Editing a nanobody against phosphoribosylglycinamide formyltransferase

The target is phosphoribosylglycinamide formyltransferase from Planctomycetota.

Target sequence: MSDASSLRLVVLLSGSGRTLENLLEAIAAGRLPARVVAVVSSRPDVRGVAIATRAGLPVHVLPPAGRAVEDWSSAIFAVCRTADADLVVMAGFLHLVRIPADFAGRVVNIHPSLLPAFGGRGFHGMHVHRAVLDRGCTVSGCTVHLVDDEYDHGRILLQETVPVLPDDTPESLAARVFAAECRALPEAIRRIATPHS

Starting nanobody, numbered sequentially along the chain: DVQLVESGGGLVQAGGSLRLSCAASGFTINRYRMYWGRQAPGKGREWVSGIFPSGNVKAYAKSVKGRFTISRDNAKNTLYLQMNNLKPEDTALYYCARRKSSDTPEYYWGQGTQVTVSS

This is the structural model for those sequences.
């Protein structure tokens, strides 16, 4: 059921779409006053595209290959503008974008570490969890943050910690962090969408 | 009926300040993302700033960032734009806006308040 105050989300993804799937579940359950109005994928034949298609969402596949980052970013944000997005959510999206002025402060990302630790170029997916384990961290987690033109530098909106356990593998840590991501991202968006009392 | 009424404009010297207000009626602003836009003579409409319902997530056009501050007072049902260090290029009709529905790209907007910055 649409609500005049519900946020319109465009989700950017590059892969499995587990984060998109979680957002759709939170919306359907009434926990998140939002709508996903379009999905942009940087890759054509990924599970995230299939999830969006089955949910009846407009899907735009925009691969970066052979394009300057400015031109590719312009194409992405043209989709966001046409969809009249309130918020652009980077959800397993693996690429730097140039954010145009009309979307400044309206792009969020979820990163699978406690930023500023283990962020920046090259830190995505399993690489993050391997790095956490290799450094001997006893705590990890995830961060929801605003996106500017530099990876993982925007204002932090919400963080959730998880323990690092003695026998963790990158896979077991990733699963625990992903469970935290599934709580943190919808909550951060919900906080943006509701009055601060 | 949803109405948005802007006020606080006027003539000001470069380097000066003005505070714009947008009084909303026919709805409560508390759950809505609210916007300021402007239109300079002979130009199209330009987005200036937006504020989410939380009040602590705000965005600004590059040309005004650091000089303008958007805020909301939900108890007074009013949106504000504090404009500091005004420049001649800030001269425009300023208006506030809200989307009509999450299902449509249509907006309510006011008739605007004129800001004129003399050099």
């Amino acid at each position: 059921m649409s609500d005049a105050s519900s946020l319109r989300l465009v989700v950017l993804l590059s892969g499995s779409g587990r984060t998109l799937e979680n957002l759709l579940e939170a919306i359907a359950a009434g926990r998140l006053p939002a709508r996903v109005v379009a999905v942009v994928s940087s890759r054509p034949d990924v599970r995230g595209v299939a999830i969006a298609t089955r949910a009846g969402l407009p899907v735009h596949v925009l691969p970066p290959a052979g394009r300057a980052v400015e031109d590719w970013s312009s194409a992405i944000f043209a989709v966001c503008r046409t969809a009249d997005a309130d918020l652009v959510v980077m959800a397993g999206f693996l690429h730097l974008v140039r954010i145009p002025a009309d979307f400044a402060g309206r792009v969020v990302n979820i990163h699978p570490s406690l930023l500023p630790a283990f962020g920046g170029r090259g830190f995505h997916g399993m690489h993050v969890h391997r790095a956490v384990l290799d450094r001997g961290c006893t705590v990890s987690g995830c961060t929801v943050h605003l996106v500017d033109d530099e990876y993982d530098h925007g204002r932090i909106l919400l963080q959730e910690t998880v323990p690092v356990l003695p026998d963790d593998t990158p896979e077991s840590l990733a699963a625990r962090v992903f469970a935290a991501e599934c709580r943190a991202l919808p909550e951060a968006i919900r906080r943006i969408a509701t009055p601060h009392s | 009926d949803v109405q948005l009424v802007e006020s606080g404009g006027g003539l000001v010297q470069a380097g000066g300040s003005l505070r714009l207000s947008c009084a909303a009626s026919g709805f409560t602003i508390n759950r809505y993302r609210m916007y300021w836009g402007r239109q300079a003579p002979g130009k199209g409409r330009e987005w200036v700033s937006g504020i989410f319902p939380s009040g602590n997530v705000k965005a600004y056009a590059k040309s005004v960032k650091g000089r303008f501050t958007i805020s909301r007072d939900n108890a007074k049902n009013t949106l504000y734009l504090q404009m500091n260090n005004l420049k001649p290029e800030d001269t425009a009709l300023y208006y506030c806006a809200r989307r009509k529905s999450s299902d449509t790209p249509e907006y309510y907007w006011g008739q605007g308040t004129q800001v004129t910055v003399s050099s």

All structures and binding outcomes here are computed predictions, not measurements.

Q: What happens when the binder's Asn30 goes to Phe in the CDR1 loop, and Val57 to Phe in CDR2?

A: The candidate is more likely to bind, by the model, and becomes the working design. Val57 only grazes the target, whereas Phe57 settles against its Leu87, Leu146, Leu157 and Ile192. Position 30 rests on target Pro195 either way. Covering a hydrophobic patch with a large ring plausibly outweighs a few contacts lost elsewhere, though the two edits cannot be judged separately.

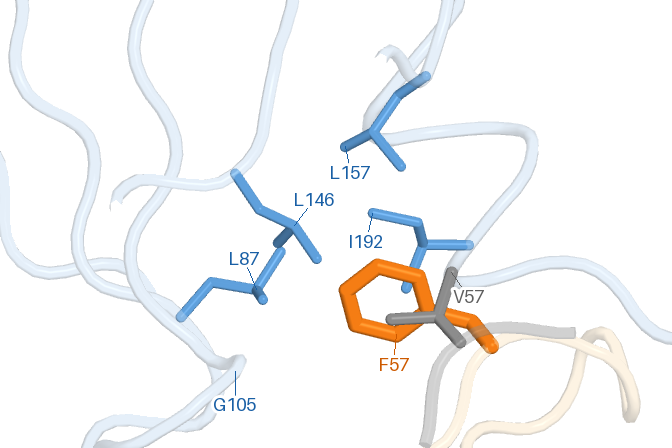
Val57 to Phe, with the old side chain in gray, the new one in orange, and target residues including Leu87, Leu146, Leu157 and Ile192 in blue. Throughout, dashed lines are the polar contacts of just the one model drawn; the description keeps to bonds found in a majority of the models.

Q: What about Ser101 to Asp, Thr104 to Gly and Pro105 to Gly, all in CDR3?

A: Together they are predicted to impair binding greatly. Asp101 gains a hydrogen bond to the backbone of target Ala4, but brings its negative charge near target Asp3. The binder's Ser102 loses hydrogen bonds to target Asp3 and Arg8, and the glycines add no firm contact. The loop appears less well anchored, with no single edit clearly responsible.

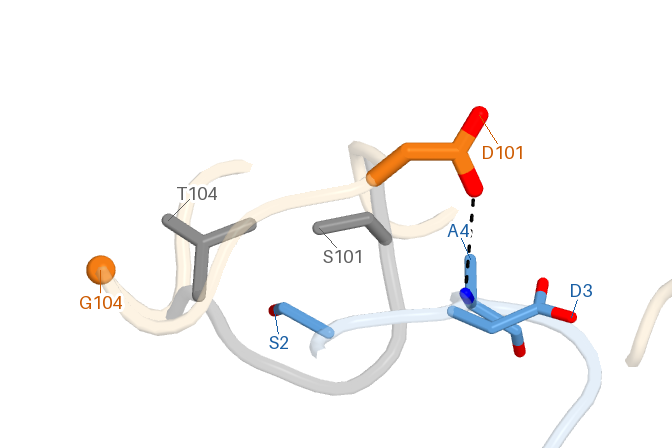
Ser101 to Asp and Thr104 to Gly, with target Ser2, Asp3 and Ala4.

Q: How does Ser54 to Leu in CDR2 fare?

A: By the model, this candidate is far less likely to bind. Ser54 sits against target Ile192, close enough for their backbones to share a hydrogen bond. Leucine may be too bulky for that approach, but the candidate has no reliable placement in which to check.

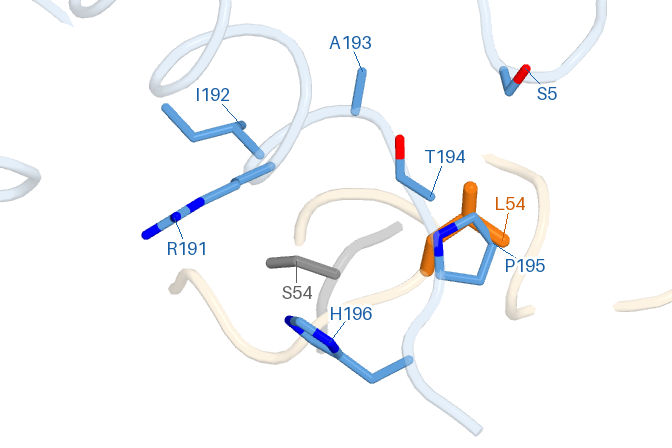
Ser54 to Leu, laid onto the earlier design's pose, with target Ile192, Thr194 and His196.

Q: What does Ser102 to Asp do in CDR3?

A: It is predicted to impair binding severely. Ser102 hydrogen-bonds to the backbone of target Asp3 and uses its own backbone to hold target Arg8 and Arg35. No convincing complex emerges with aspartate, perhaps because a charged group fits poorly where a small, neutral hydroxyl sits.

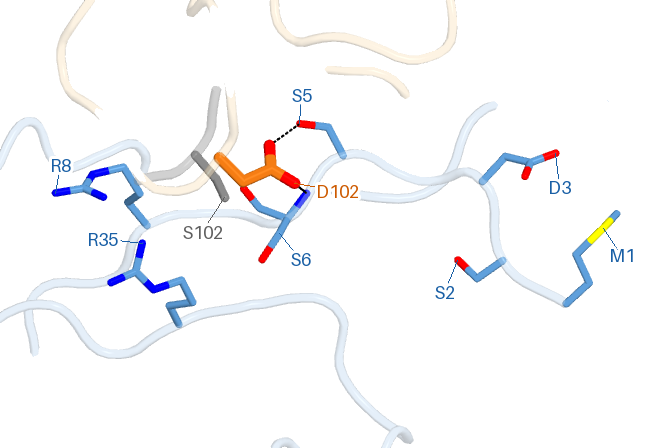
Ser102 to Asp, with target Asp3, Arg8 and Arg35.

Q: Suppose Arg31 goes to Glu in CDR1, with Ser101 to Asp and Thr104 to Gly in CDR3?

A: The result is much less likely to bind, by the model. All three original residues only brush the target, and the candidate's position is uncertain, so the contacts do not explain the loss.

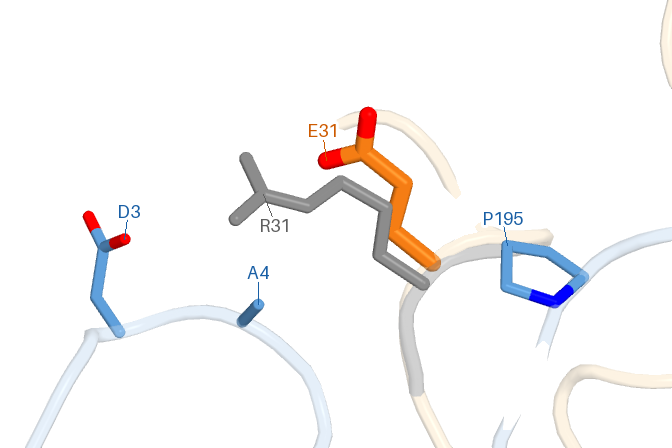
Arg31 to Glu, with target Asp3, Ala4 and Pro195.

Q: And Ser101 to Asp alone?

A: This edit is predicted to impair binding sharply. Ser101 lightly touches target Ser2, while Asp101 has no lasting partner. The binder's Ser54 even gains a backbone hydrogen bond to target Thr194, so the contacts leave the drop unexplained. Still, this edit could account for much of the loss in both earlier combinations containing it.

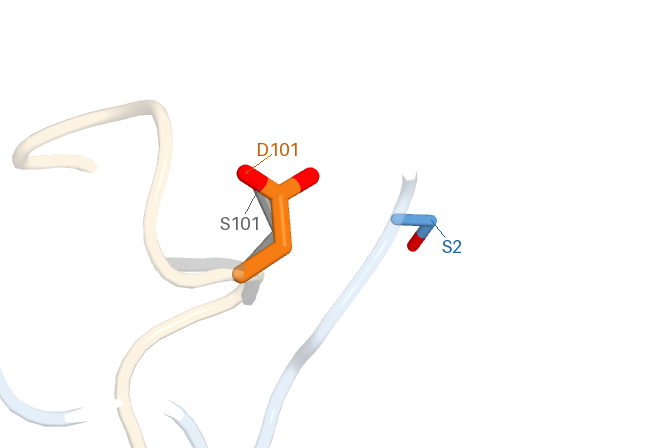
Ser101 to Asp, with target Ser2.

Q: What if Arg33 to Val in CDR1 accompanies Ser101 to Asp?

A: The pair is far less likely to bind, by the model, and yields no dependable pose. Arg33 forms a salt bridge with target Asp86 while lying near the positive target Arg106, and valine can do neither electrostatic job, attracting or repelling. Since Asp101 is already damaging in this design, the result says little about valine itself.

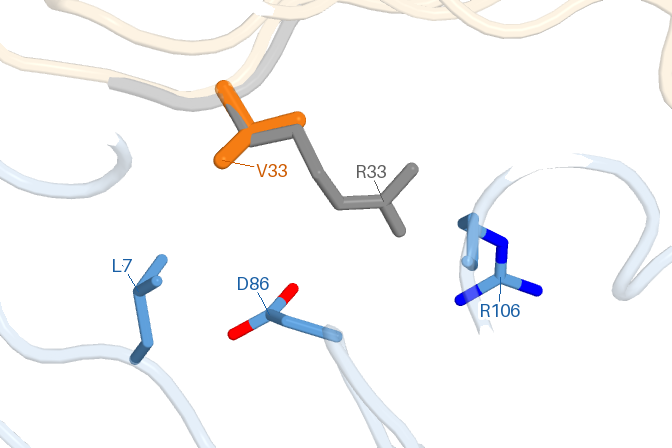
Arg33 to Val, laid onto the earlier design's pose, with target Leu7, Asp86 and Arg106.

Q: How about Pro53 to Ala and Asn56 to Tyr in CDR2, plus Asp103 to Asn in CDR3?

A: These edits are predicted to impair binding greatly. Tyr56 gains a hydrogen bond to target His196, and Asn103 gains one to target Arg35. However, Ala53 only skims target Ala193, Thr194 and Pro195, where proline sits snugly. The binder's Ser54 also loses its backbone bond to target Ile192, and its Phe57 leaves target Leu87 and Leu146. The new polar contacts seem a poor trade for a well-seated CDR2.

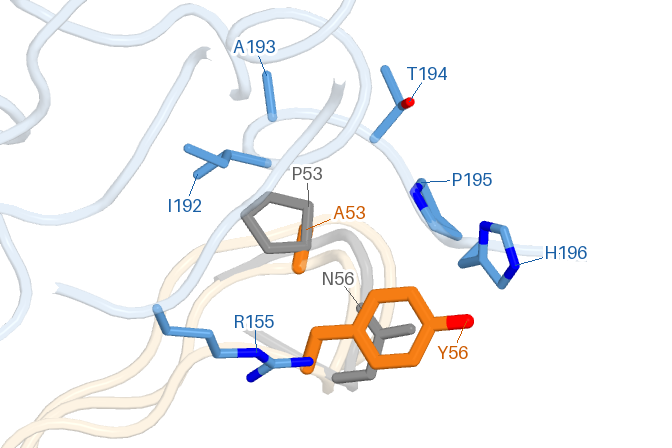
Pro53 to Ala and Asn56 to Tyr, with target Arg155 and Ile192 through His196.

Q: What comes of Arg31 to Phe in CDR1?

A: By the model, the nanobody becomes much less likely to bind. Arg31 has only glancing contact with target Asp3, Ala4 and Ser5, and the candidate cannot be placed reliably. Both replacements at this position remove a positive charge near that aspartate, which may matter, but the contacts establish no cause.

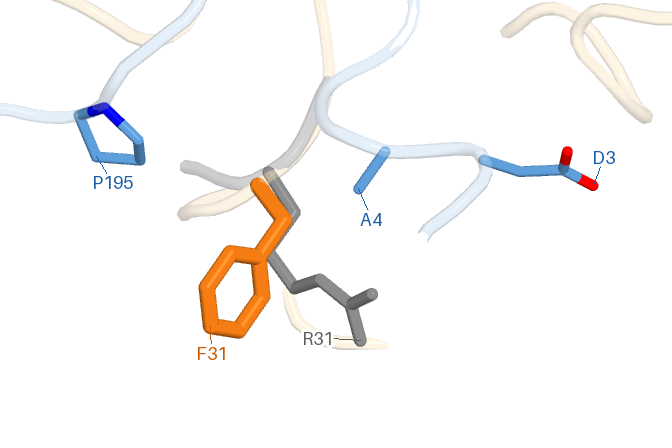
Arg31 to Phe, with target Asp3, Ala4 and Pro195.

Q: What if Phe30 goes back to Asn in CDR1, while Asp103 goes to Tyr in CDR3?

A: The combination is predicted to impair binding heavily. It removes a ring resting on target Pro195 and an acid loosely touching target Ser2, Arg8 and Arg35. Without a trustworthy structure, the two effects cannot be separated.

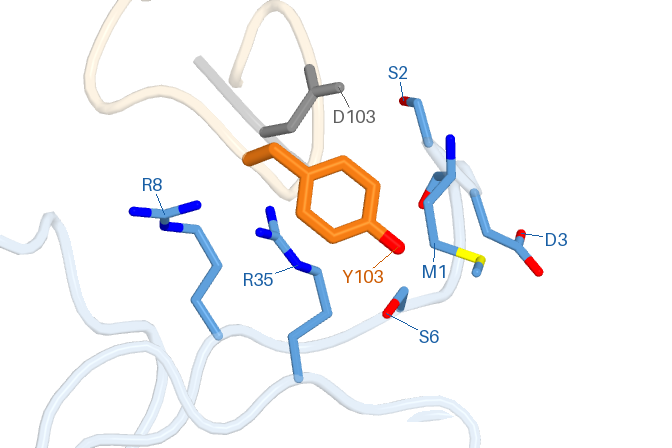
Asp103 to Tyr, laid onto the earlier design's pose, with target Ser2, Arg8 and Arg35.

Q: How does CDR3 respond to Ser102 to Lys?

A: The candidate is far less likely to bind, by the model, and finds no clear pose. Lysine would bring a long, positive side chain near target Arg8 and Arg35. Because aspartate also does badly, the likelier lesson is that this spot needs something small and neutral.

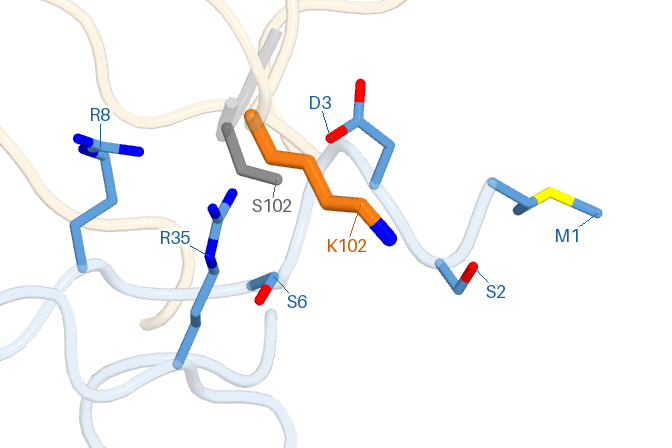
Ser102 to Lys, with target Asp3, Arg8 and Arg35.

Q: What about Thr104 to Gly, Pro105 to Gly and Glu106 to Ile in CDR3?

A: This set is predicted to improve binding, and all three edits enter the working design. Pro105 only grazes target Asp84, but Gly105 makes a backbone hydrogen bond to it. Gly104 remains peripheral, and position 106 has no stable contact before or after. Elsewhere, the binder's Asp103 gains a backbone bond to target Arg8 and its Trp47 meets target Ala101, while its Ser102 releases the bond to target Asp3.

Glycine is flexible and has the backbone NH that proline lacks, which may help the loop settle. Both glycines also appear in an earlier losing candidate, but there they come with Asp101 and without Ile106.

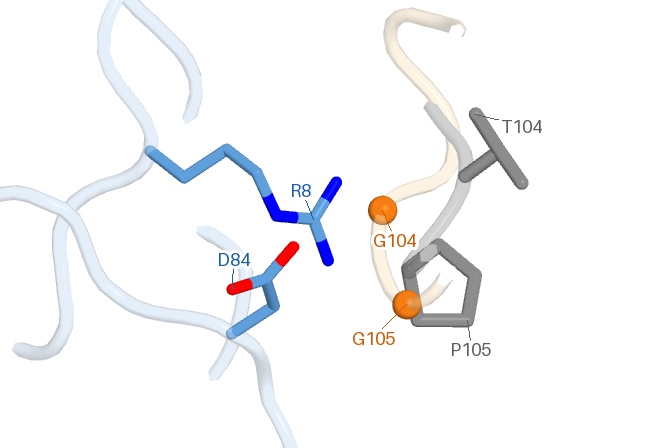
Thr104 to Gly and Pro105 to Gly, with target Arg8 and Asp84.

Q: What does Ser101 to Asp do in this altered CDR3?

A: Predicted binding is essentially unchanged, and the working design keeps serine. Either residue just brushes target Ala4, and the binder's Arg33 and Ala59 gain contact with target Arg106. The same edit is very costly in the earlier loop, so its effect appears to depend on its neighbors.

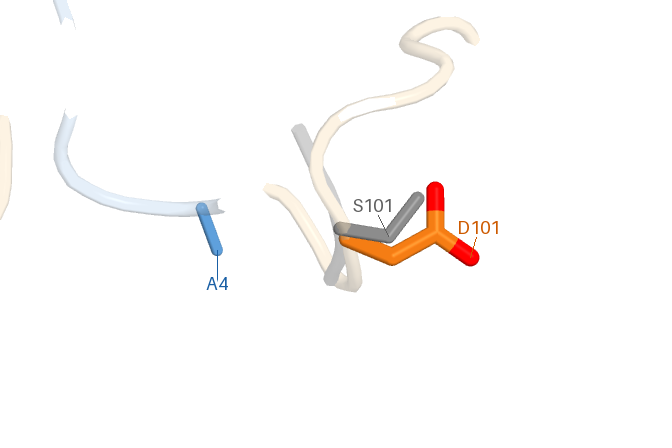
Ser101 to Asp, with target Ala4.

Q: What follows from Phe57 to Tyr in CDR2, with Gly104 back to Thr in CDR3?

A: By the model, this candidate is much less likely to bind. Tyr57 keeps target Leu157 and Ile192 but loses Leu87 and Leu146, as might happen when a hydroxyl meets a greasy patch. Thr104 has no stable partner, and the backbone bonds from binder Asp103 and Gly105 to target Arg8 and Asp84 disappear. Either edit could be responsible.

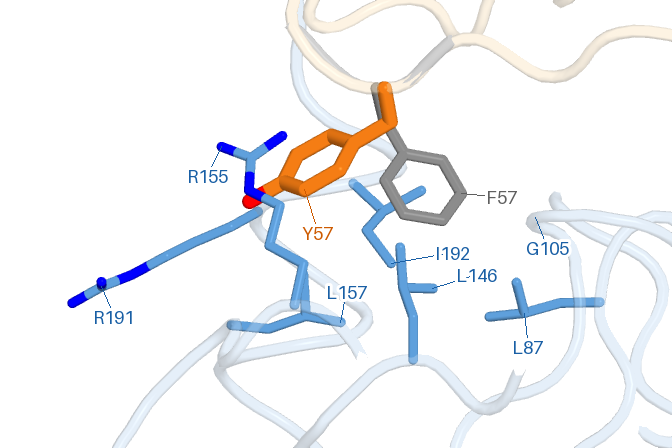
Phe57 to Tyr, with target Leu87, Leu146, Leu157 and Ile192.

Q: And Arg33 to Val alone, in CDR1?

A: It is predicted to improve binding greatly and joins the working design. Val33 gives up the salt bridge and only lightly touches target Leu7 and Asp86, but the like-charge pairing with target Arg106 is gone. Meanwhile, binder Tyr35 gains a hydrogen bond to target Asp86, binder Trp47 leans on target Arg106, and binder Pro53 meets target Thr194.

Relief from repulsion and crowding plausibly outweighs the salt bridge. The earlier loss with valine may reflect its pairing with Asp101 in the original CDR3.

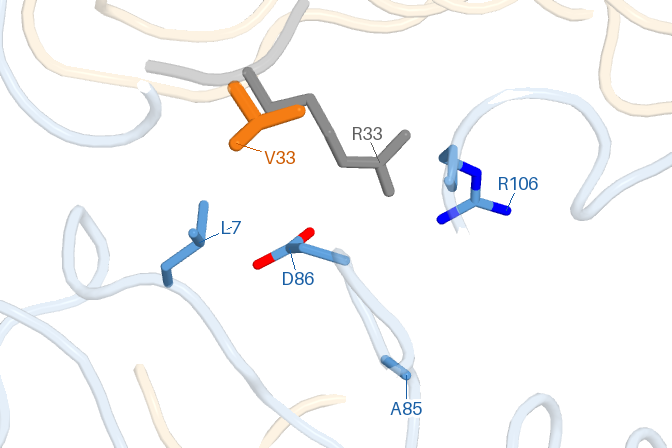
Arg33 to Val, with target Leu7, Ala85, Asp86 and Arg106.

Q: How do Ser54 to Phe in CDR2 and Asp103 to Ser in CDR3 fare?

A: They leave the nanobody far less likely to bind, by the model. Phe54 lies against target Thr194 and Pro195, without serine's backbone bonds to target Ile192 and His196. Ser103 loses the backbone bond to target Arg8. The binder's Asn56 gains contacts, but its Phe30 and Pro53 lose packing. As with leucine, bulk at position 54 may unseat CDR2, though the second edit could contribute.

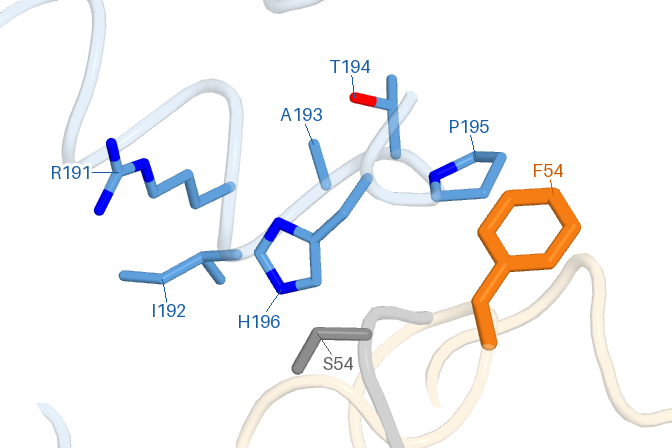
Ser54 to Phe, with target Arg191 through His196.

Q: What does Asp103 to Tyr do by itself in CDR3?

A: It is predicted to impair binding severely. The nanobody adopts a different pose, with Tyr103 against target His153 and its backbone bond to target Arg8 gone. Aspartate may help position the loop beside that arginine in a way a large neutral ring cannot.

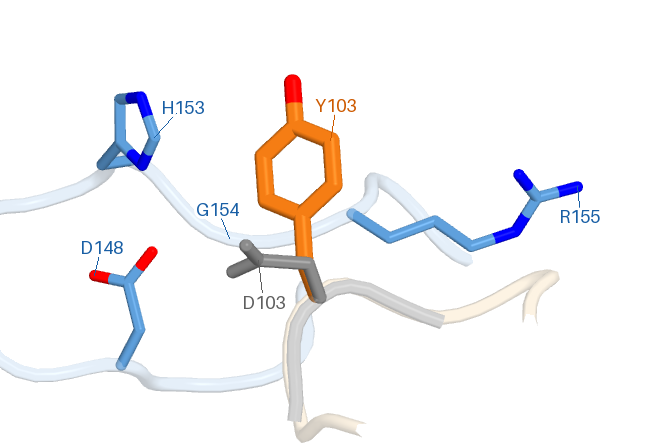
Asp103 to Tyr, with the old binder laid onto the new pose, near target Asp148, His153, Gly154 and Arg155.

The best design overall carries Asn30 to Phe, Arg33 to Val, Val57 to Phe, Thr104 to Gly, Pro105 to Gly and Glu106 to Ile. By the model, it is far more likely to bind than the starting nanobody, and its interface is predicted with confidence.

Final sequence: DVQLVESGGGLVQAGGSLRLSCAASGFTIFRYVMYWGRQAPGKGREWVSGIFPSGNFKAYAKSVKGRFTISRDNAKNTLYLQMNNLKPEDTALYYCARRKSSDGGIYYWGQGTQVTVSS

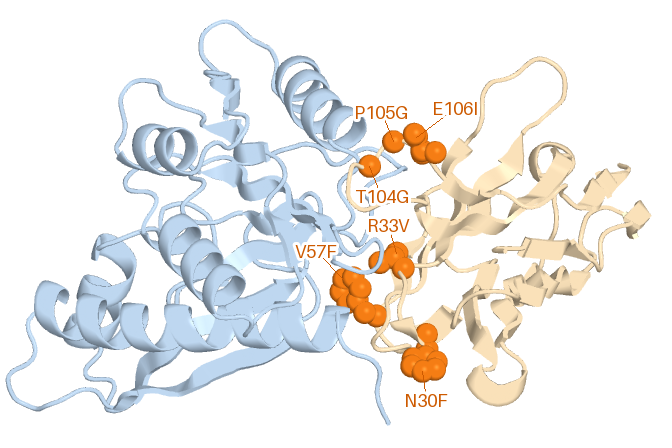
The whole final complex, with the target in pale blue, the binder in pale orange and side chains that differ from the start as orange spheres.

For this target, the predictions favor a closely seated CDR2. That means a hydrophobic ring at binder position 57 against target Leu87, Leu146, Leu157 and Ile192, with Pro53 and a small Ser54 along the target's C-terminal stretch, where binder Phe30 also rests. At binder position 33 they favor compact, neutral valine, leaving the binder's Tyr35 and Trp47 to engage the target around Asp86 and Arg106.

In CDR3, they favor Ser102, Asp103 and a flexible Gly104 and Gly105, introduced together with Ile106, so that the backbone can hydrogen-bond to target Arg8, Arg35 and Asp84. The binder's Phe52, Arg99 and Tyr107 also carry the modelled interface, though no edit tests them. The predictions argue against bulk at binder position 54, either charge at 102, tyrosine at 103 and replacing Arg31, and they tolerate Asp101 only in the altered loop.